Scientist: The target is a bacterial FeS cluster biogenesis domain-containing protein: MNITFTPSAQERINQLRGEVSGQLHLYYDTEGCGCGNSGIFSIRLVDEATPEDMTIDSNVGPVLVKRWSSHFLDQDMTLDYNAEKKALILKSDGQYFNTNVLVTDQTGCVLTVRS

The starting nanobody, numbered sequentially like the target, is: EVQLVESGGGLVQPGGSLTLSCAASGSIAGIDMLAWYRQAPGKKRELVAGITKNGTTYYMDSVKGRFTISRDNAKNSVYLQMNSLRAEDTAVYYCAAMSKPHGSPPHVYWGQGTLVTVSS

Predicted structure:
Amino acid sequence: MNITFTPSAQERINQLRGEVSGQLHLYYDTEGCGCGNSGIFSIRLVDEATPEDMTIDSNVGPVLVKRWSSHFLDQDMTLDYNAEKKALILKSDGQYFNTNVLVTDQTGCVLTVRS
Amino acid sequence: EVQLVESGGGLVQPGGSLTLSCAASGSIAGIDMLAWYRQAPGKKRELVAGITKNGTTYYMDSVKGRFTISRDNAKNSVYLQMNSLRAEDTAVYYCAAMSKPHGSPPHVYWGQGTLVTVSS
Repeated sequence: MNITFTPSAQERINQLRGEVSGQLHLYYDTEGCGCGNSGIFSIRLVDEATPEDMTIDSNVGPVLVKRWSSHFLDQDMTLDYNAEKKALILKSDGQYFNTNVLVTDQTGCVLTVRS
Repeated sequence: EVQLVESGGGLVQPGGSLTLSCAASGSIAGIDMLAWYRQAPGKKRELVAGITKNGTTYYMDSVKGRFTISRDNAKNSVYLQMNSLRAEDTAVYYCAAMSKPHGSPPHVYWGQGTLVTVSS
């Protein structure tokens, strides 16, 4: 299982995280939607892996994921960035997982670029 | 869209057992994963157990060996057998149906929840 981060996605993640430390976790977030009957993948910065985690290979180093949530992912994925919409996109061939991937700290607080 | 209705919650003593049931409004045979989540007061909702359409099961570490998830496709139902209950298991338990339609993001349908209280 592999995720390729495009150069623009890497730049955007670096902008969003700034000096915030941690390992990238591809996180299936079930808390985000007030009306929500859907979960959504996000990127969370975490300090440590847990026993329920596995790793995904990437061109930016290992990415954590919960073993159960890997069932909803594909073998080869891309994280891309749409600069027009200012949105990170997680996809595979013929499949979109999330067209507006949020990057959060380990508590789930959304990280934004300070101007 | 599938509707989910939980039942079987209640008050139970530590060390006791309880079986949660979740009835679906339609066929569950094609649903990619059925799961039980729980939310304790002041905590985030967390996955307790999951079962794929192929029968593969997942458990959070703290419930392994005590809880068993199962599904009955003929009855359109999913169950959680909870044994050796502890005070820390006190929470509202939610049934969840998790789908990954082709060409669409994964999504989750939630039940209304059933309260489990483990207290002497």

Colleague: All structures and binding effects here are predictions from evaluating modelled interfaces, not measurements.

Scientist: The first mutant has phenylalanine in place of Met98 and glycine in place of Ser104, both in the binder's CDR3 loop. What happens?

Colleague: Met98 rests against target Tyr28, Trp68 and Phe72, while Ser104's backbone hydrogen-bonds to target Gln95. Predicted affinity increases, making this the reference, the design we build on and compare against. Phe98 meets the same aromatic residues, which may favor a ring, though this pair cannot separate the swaps.

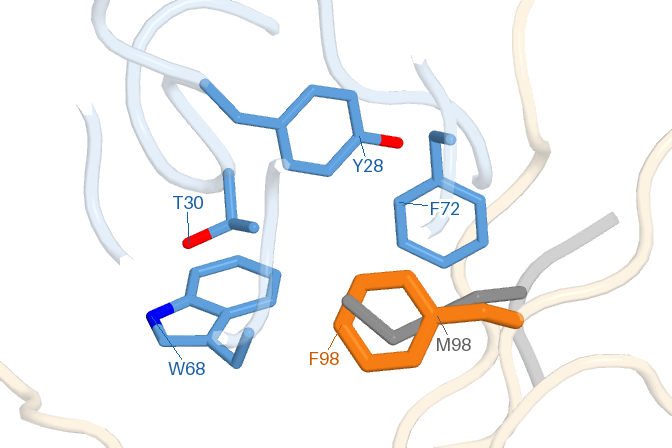
Phenylalanine (orange) in place of binder Met98 (gray), with target Tyr28, Trp68 and Phe72 (blue). Only one of the repeated predictions is pictured each time, with dashes for its possible hydrogen bonds; the text counts only contacts that most of the models share.

Scientist: What about isoleucine in place of Thr56, in CDR2?

Colleague: Thr56 has no lasting contact with the target. Predicted affinity is essentially unchanged, and the reference stays. Isoleucine finds no steady partner either.

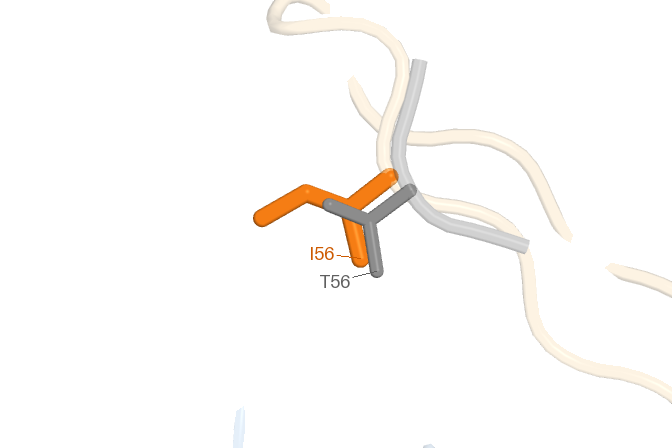
Isoleucine in place of binder Thr56, with no target residue nearby.

Scientist: And glutamine in place of CDR2's Thr52, with phenylalanine in place of CDR3's Val108?

Colleague: Thr52 touches target His71; Val108 touches target Tyr28 and shares a backbone hydrogen bond with target Asn37. The mutant underperforms badly in silico and cannot be placed reliably. Either larger side chain might crowd the interface.

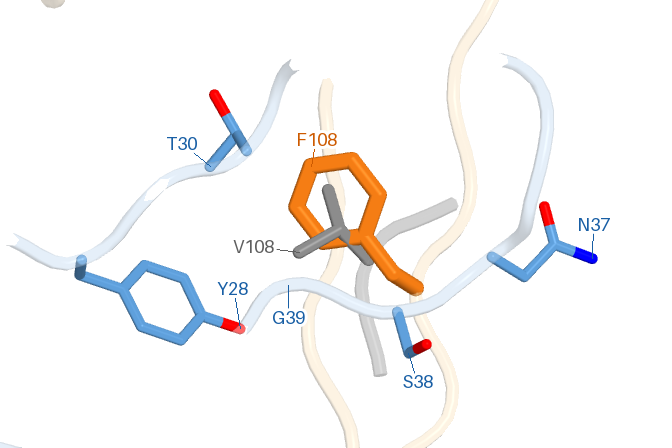
Phenylalanine in place of binder Val108, overlaid on the reference pose near target Tyr28, Asn37 and Ser38.

Scientist: Suppose CDR2 has leucine in place of Tyr58?

Colleague: Tyr58 lies against target Arg67 and Trp68. Predicted affinity decreases sharply, and no dependable binding arrangement emerges. Leucine is hydrophobic but may lack the flat face that suits arginine and tryptophan.

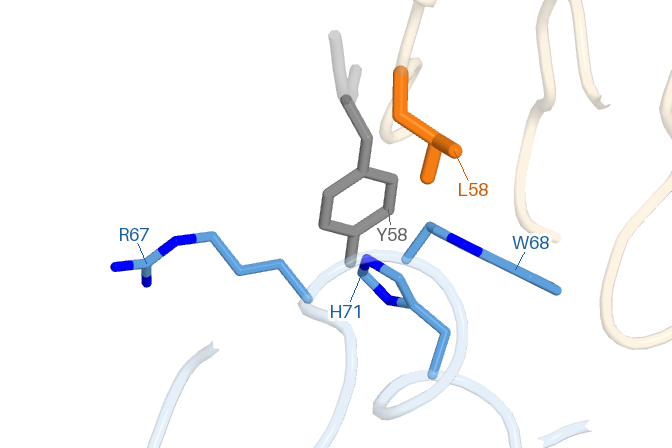
Leucine in place of binder Tyr58, near target Arg67, Trp68 and His71.

Scientist: How about glutamate in place of Thr57 in CDR2, plus isoleucine in place of Pro106 in CDR3?

Colleague: Thr57 has no stable target partner. Pro106 nestles against target Tyr28 and Phe72, its backbone hydrogen-bonding to the tyrosine. The mutant performs comparably in silico, so neither swap is kept. Ile106 retains the packing without that bond, which may suffice here, and Glu57 stays unengaged.

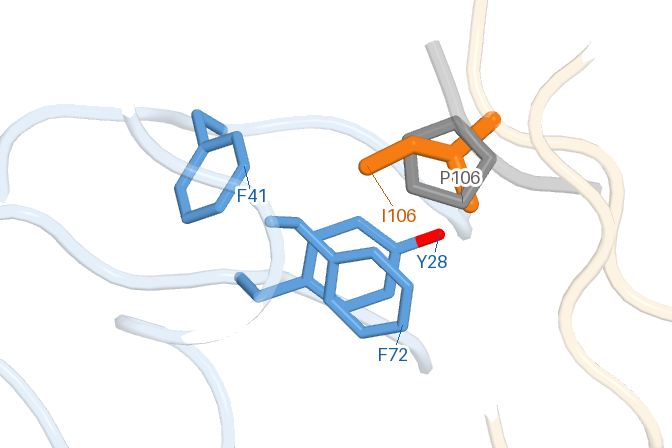
Isoleucine in place of binder Pro106, near target Tyr28, Phe41 and Phe72.

Scientist: What if the binder has tryptophan in place of Tyr58 and tyrosine in place of CDR3's Lys100?

Colleague: Tyr58 contacts target Arg67 and Trp68, and Lys100 hydrogen-bonds to the backbone of target Phe72. This is a far poorer predicted binder, with an uncertain orientation. Either bulky ring could be responsible.

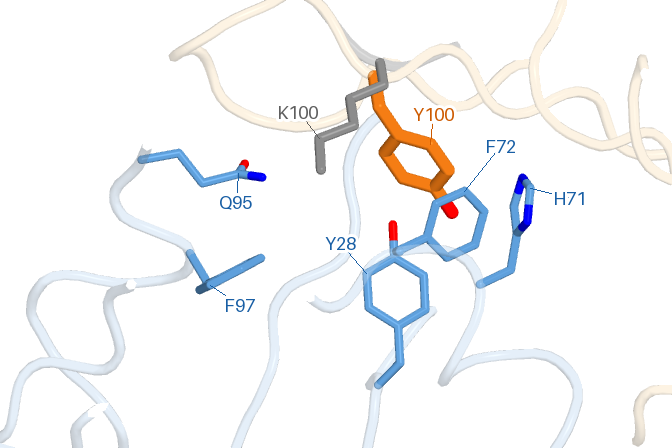
Tyrosine in place of binder Lys100, overlaid on the reference pose near target His71, Phe72 and Phe97.

Scientist: And aspartate in place of binder Tyr58?

Colleague: That removes the ring beside target Arg67 and Trp68. Predicted affinity decreases steeply, leaving no trustworthy model of the complex. Aspartate can pair with arginine, but charge apparently cannot replace the ring's packing.

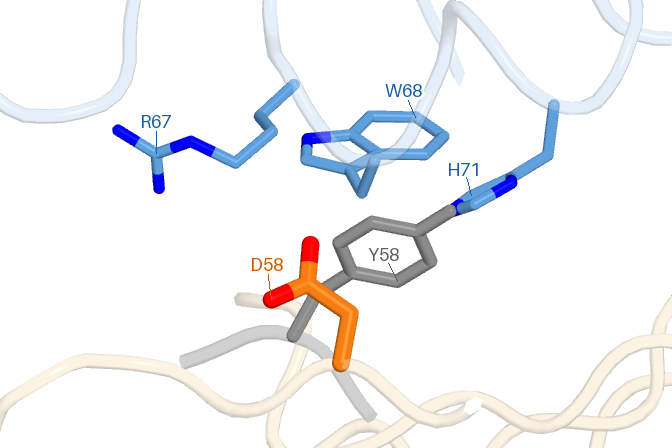
Aspartate in place of binder Tyr58, near target Arg67 and Trp68.

Scientist: What does isoleucine in place of binder Lys100 do?

Colleague: The lysine reaches the backbone of target Phe72. The mutant greatly underperforms in silico, and its placement is unresolved. A branched, nonpolar side chain may fit poorly where a long, charged one sat.

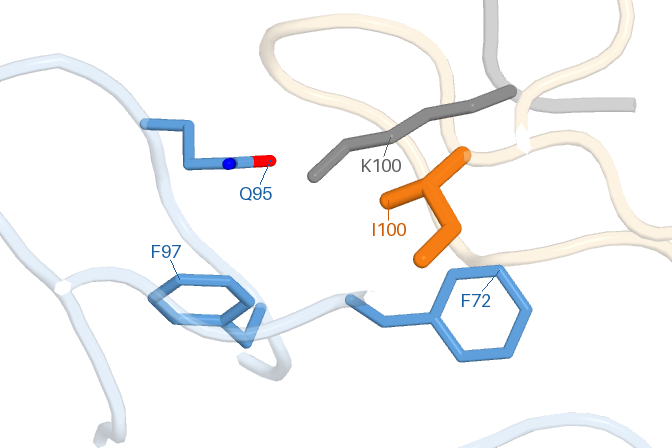
Isoleucine in place of binder Lys100, near target Phe72, Gln95 and Phe97.

Scientist: Take tyrosine in place of Asp32, in CDR1, with glutamine in place of binder Val108.

Colleague: Asp32's backbone bonds to target His71, while Val108 meets target Tyr28 and Asn37. The result is a much poorer predicted binder with no convincing docked position. Both mutants that enlarge Val108 fare badly, but each carries another swap, so the cause remains open.

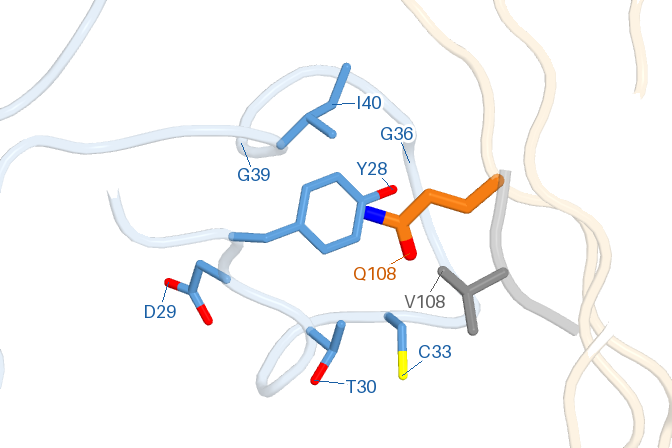
Glutamine in place of binder Val108, near target Tyr28, Thr30 and Gly39.

Scientist: What about threonine in place of Ser99, in CDR3?

Colleague: Ser99 makes no persistent target contact. This mutant outperforms the reference in silico and replaces it. Thr99 only grazes target Phe72, but binder Asp32 and Met33 now press against target His71, with Asp32 hydrogen-bonding through its side chain instead of its backbone. Binder Met33 loses target Trp68, and binder Lys100 loses its bond to target Phe72, so that bond alone cannot explain lysine's value. Threonine's branch may reposition the neighboring loops.

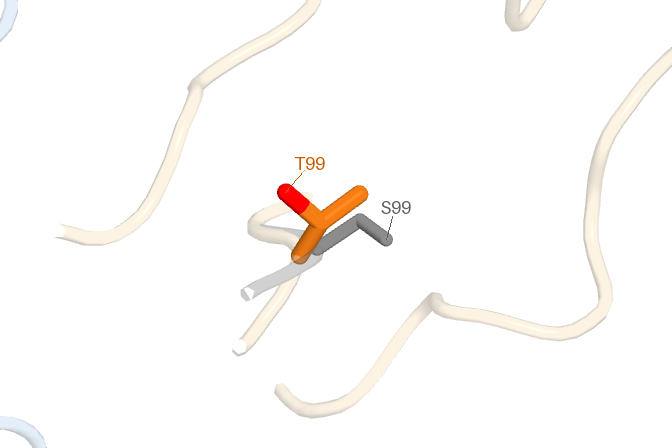
Threonine in place of binder Ser99, with no target residue close enough to show.

Scientist: And alanine in place of binder Phe98?

Colleague: Phe98 sits among target Tyr28, Trp68 and Phe72. Predicted affinity decreases drastically, without a credible bound structure. A methyl group probably leaves that aromatic patch unfilled.

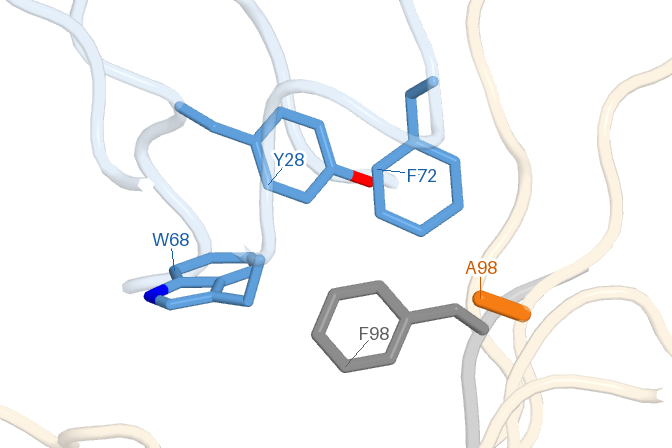
Alanine in place of binder Phe98, near target Tyr28, Trp68 and Phe72.

Scientist: What about methionine in place of Phe98, restoring the binder's original residue?

Colleague: The same aromatic contacts are involved. The mutant underperforms in silico. Met98 keeps target Trp68 and Phe72 but misses Tyr28, and binder Asp32 loses target His71. This lone swap suggests that phenylalanine contributed to the first mutant's gain.

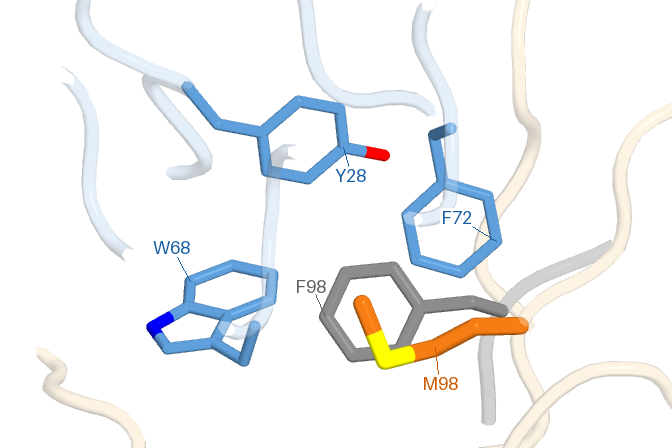
Methionine in place of binder Phe98, near target Tyr28, Trp68 and Phe72.

Scientist: Suppose CDR3 has threonine in place of Gly103?

Colleague: Gly103 just brushes target Gln95 and Tyr96. This is a better predicted binder and becomes the reference. Thr103 settles against target Gln95, and binder Met33 regains target Trp68. A small side chain seems to supply contact surface that glycine lacks.

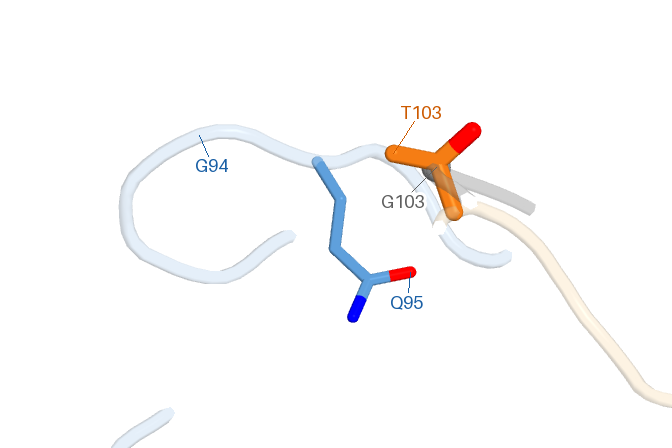
Threonine in place of binder Gly103, near target Gly94 and Gln95.

Scientist: How does alanine in place of binder Tyr58 fare?

Colleague: Tyr58 still leans on target Arg67 and Trp68. The mutant underperforms severely in silico, with no clear binding geometry. Together with leucine and aspartate, alanine suggests that tyrosine's broad ring matters.

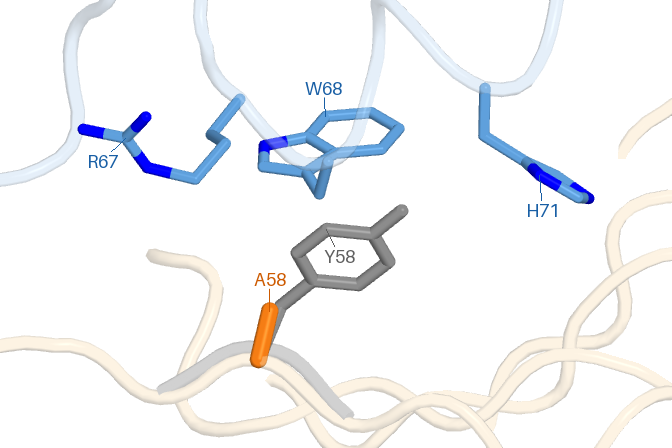
Alanine in place of binder Tyr58, overlaid on the reference pose near target Arg67 and Trp68.

Scientist: And isoleucine in place of binder Pro106, this time alone?

Colleague: Pro106 still touches target Tyr28 and Phe72 and bonds to the former. Predicted affinity decreases. Ile106 adds contact with target Phe41 but lacks that bond, and hydrogen bonds from binder Lys100 to target His71 and binder Gly104 to target Gln95 also disappear. Proline's rigidity may support this version of the loop; the earlier neutral result, with Glu57 and a different CDR3, suggests context matters.

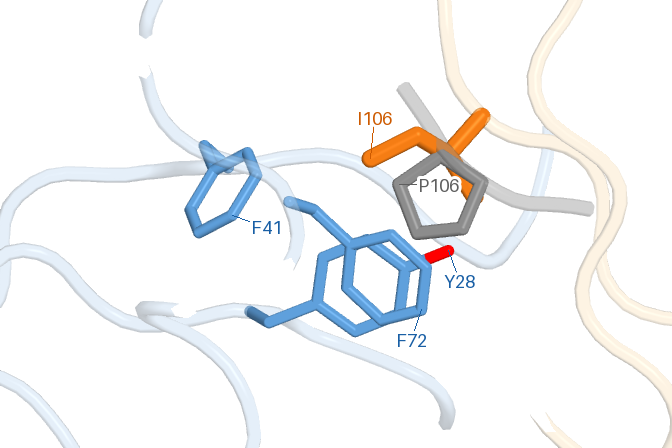
Isoleucine in place of binder Pro106, beside target Tyr28, Phe41 and Phe72.

Scientist: What if the binder has asparagine in place of Thr99 and threonine in place of Lys100?

Colleague: Thr99 skims target Phe72, while Lys100 lies against it and bonds to the backbone of target His71. This is a far poorer predicted binder whose position is uncertain. Losing lysine's reach would fit the isoleucine result at 100, but asparagine may contribute.

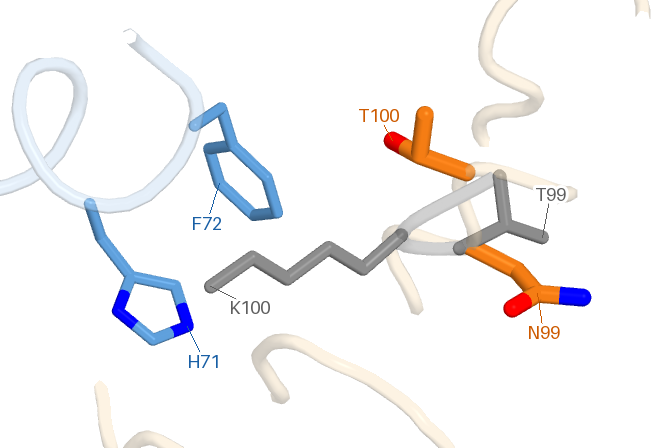
Asparagine and threonine in place of binder Thr99 and Lys100, overlaid on the reference pose near target His71 and Phe72.

Scientist: How about leucine in place of binder Phe98?

Colleague: The ring spans target Tyr28, Trp68 and Phe72. Predicted affinity decreases greatly. Leucine touches the same residues, so those contacts don't explain it. Binder Asp32 and Lys100 both lose their bonds to target His71, hinting that shape at 98 influences the surrounding loops.

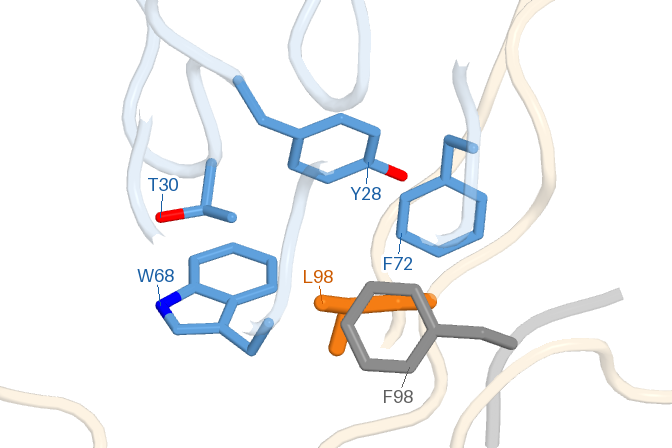
Leucine in place of binder Phe98, near target Tyr28, Trp68 and Phe72.

Scientist: And glutamine in place of His107, in CDR3?

Colleague: His107 rests on target Ser38. Predicted affinity holds roughly steady, and the reference stands. Gln107 makes only glancing contact with target Tyr28, so histidine's packing probably contributes little.

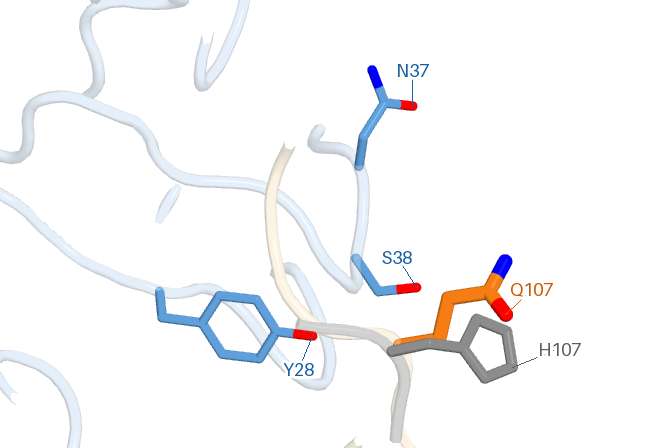
Glutamine in place of binder His107, near target Tyr28, Asn37 and Ser38.

Scientist: Suppose the binder has tryptophan in place of Phe98 and histidine in place of Thr103?

Colleague: Phe98 occupies the aromatic patch, and Thr103 touches target Gln95. The mutant underperforms by a wide margin in silico. Trp98 keeps the aromatic partners and His103 bonds to the backbone of target Gly94, but binder Asp32 and Lys100 again lose their bonds to target His71. Tryptophan may be too large, though neither swap is isolated.

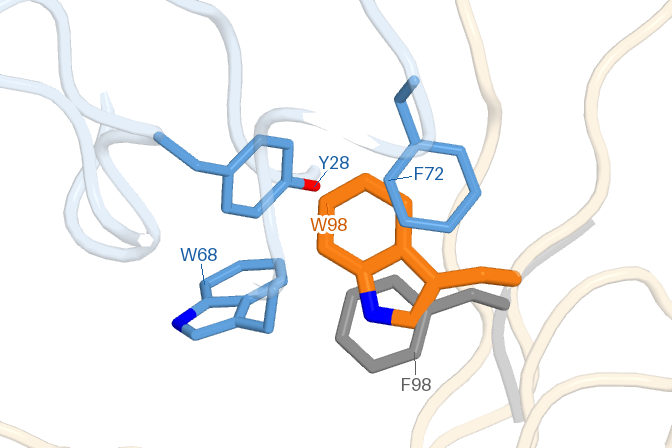
Tryptophan in place of binder Phe98, near target Tyr28, Trp68 and Phe72.

Scientist: Which design comes out best overall?

Colleague: The one carrying Phe98, Thr99, Thr103 and Gly104. It is a far better predicted binder than the start, with moderate confidence in its modelled interface: EVQLVESGGGLVQPGGSLTLSCAASGSIAGIDMLAWYRQAPGKKRELVAGITKNGTTYYMDSVKGRFTISRDNAKNSVYLQMNSLRAEDTAVYYCAAFTKPHTGPPHVYWGQGTLVTVSS

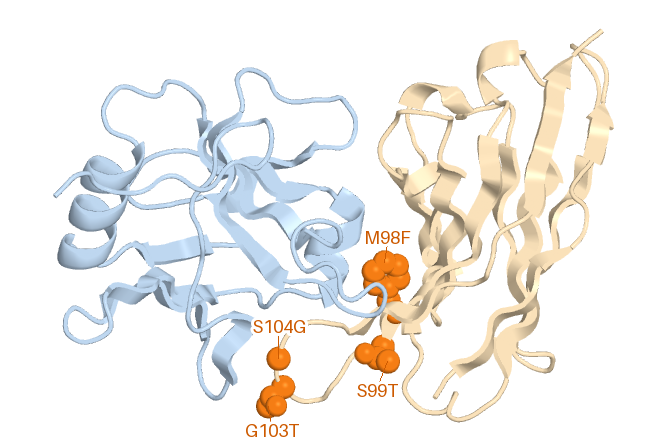
The final complex, with the target pale blue, the binder pale orange and changed side chains as orange spheres.

Scientist: So what does this target want from a binder?

Colleague: The predictions favor phenylalanine at binder position 98, against target Tyr28, Trp68 and Phe72, and tyrosine at binder position 58, against target Arg67 and Trp68. They favor the binder's long, charged Lys100 beside target His71 and Phe72, with binder Asp32 also hydrogen-bonding to that histidine. Elsewhere in CDR3, they prefer small, branched threonines at 99 and 103 and, in the final loop, rigid proline at 106.

They argue against smaller or nonaromatic residues at 58 and 98, and against shortening Lys100. Tryptophan at either aromatic position and larger residues at 108 look risky, though they appear only in paired swaps. The swaps at binder positions 56 and 107 make little predicted difference.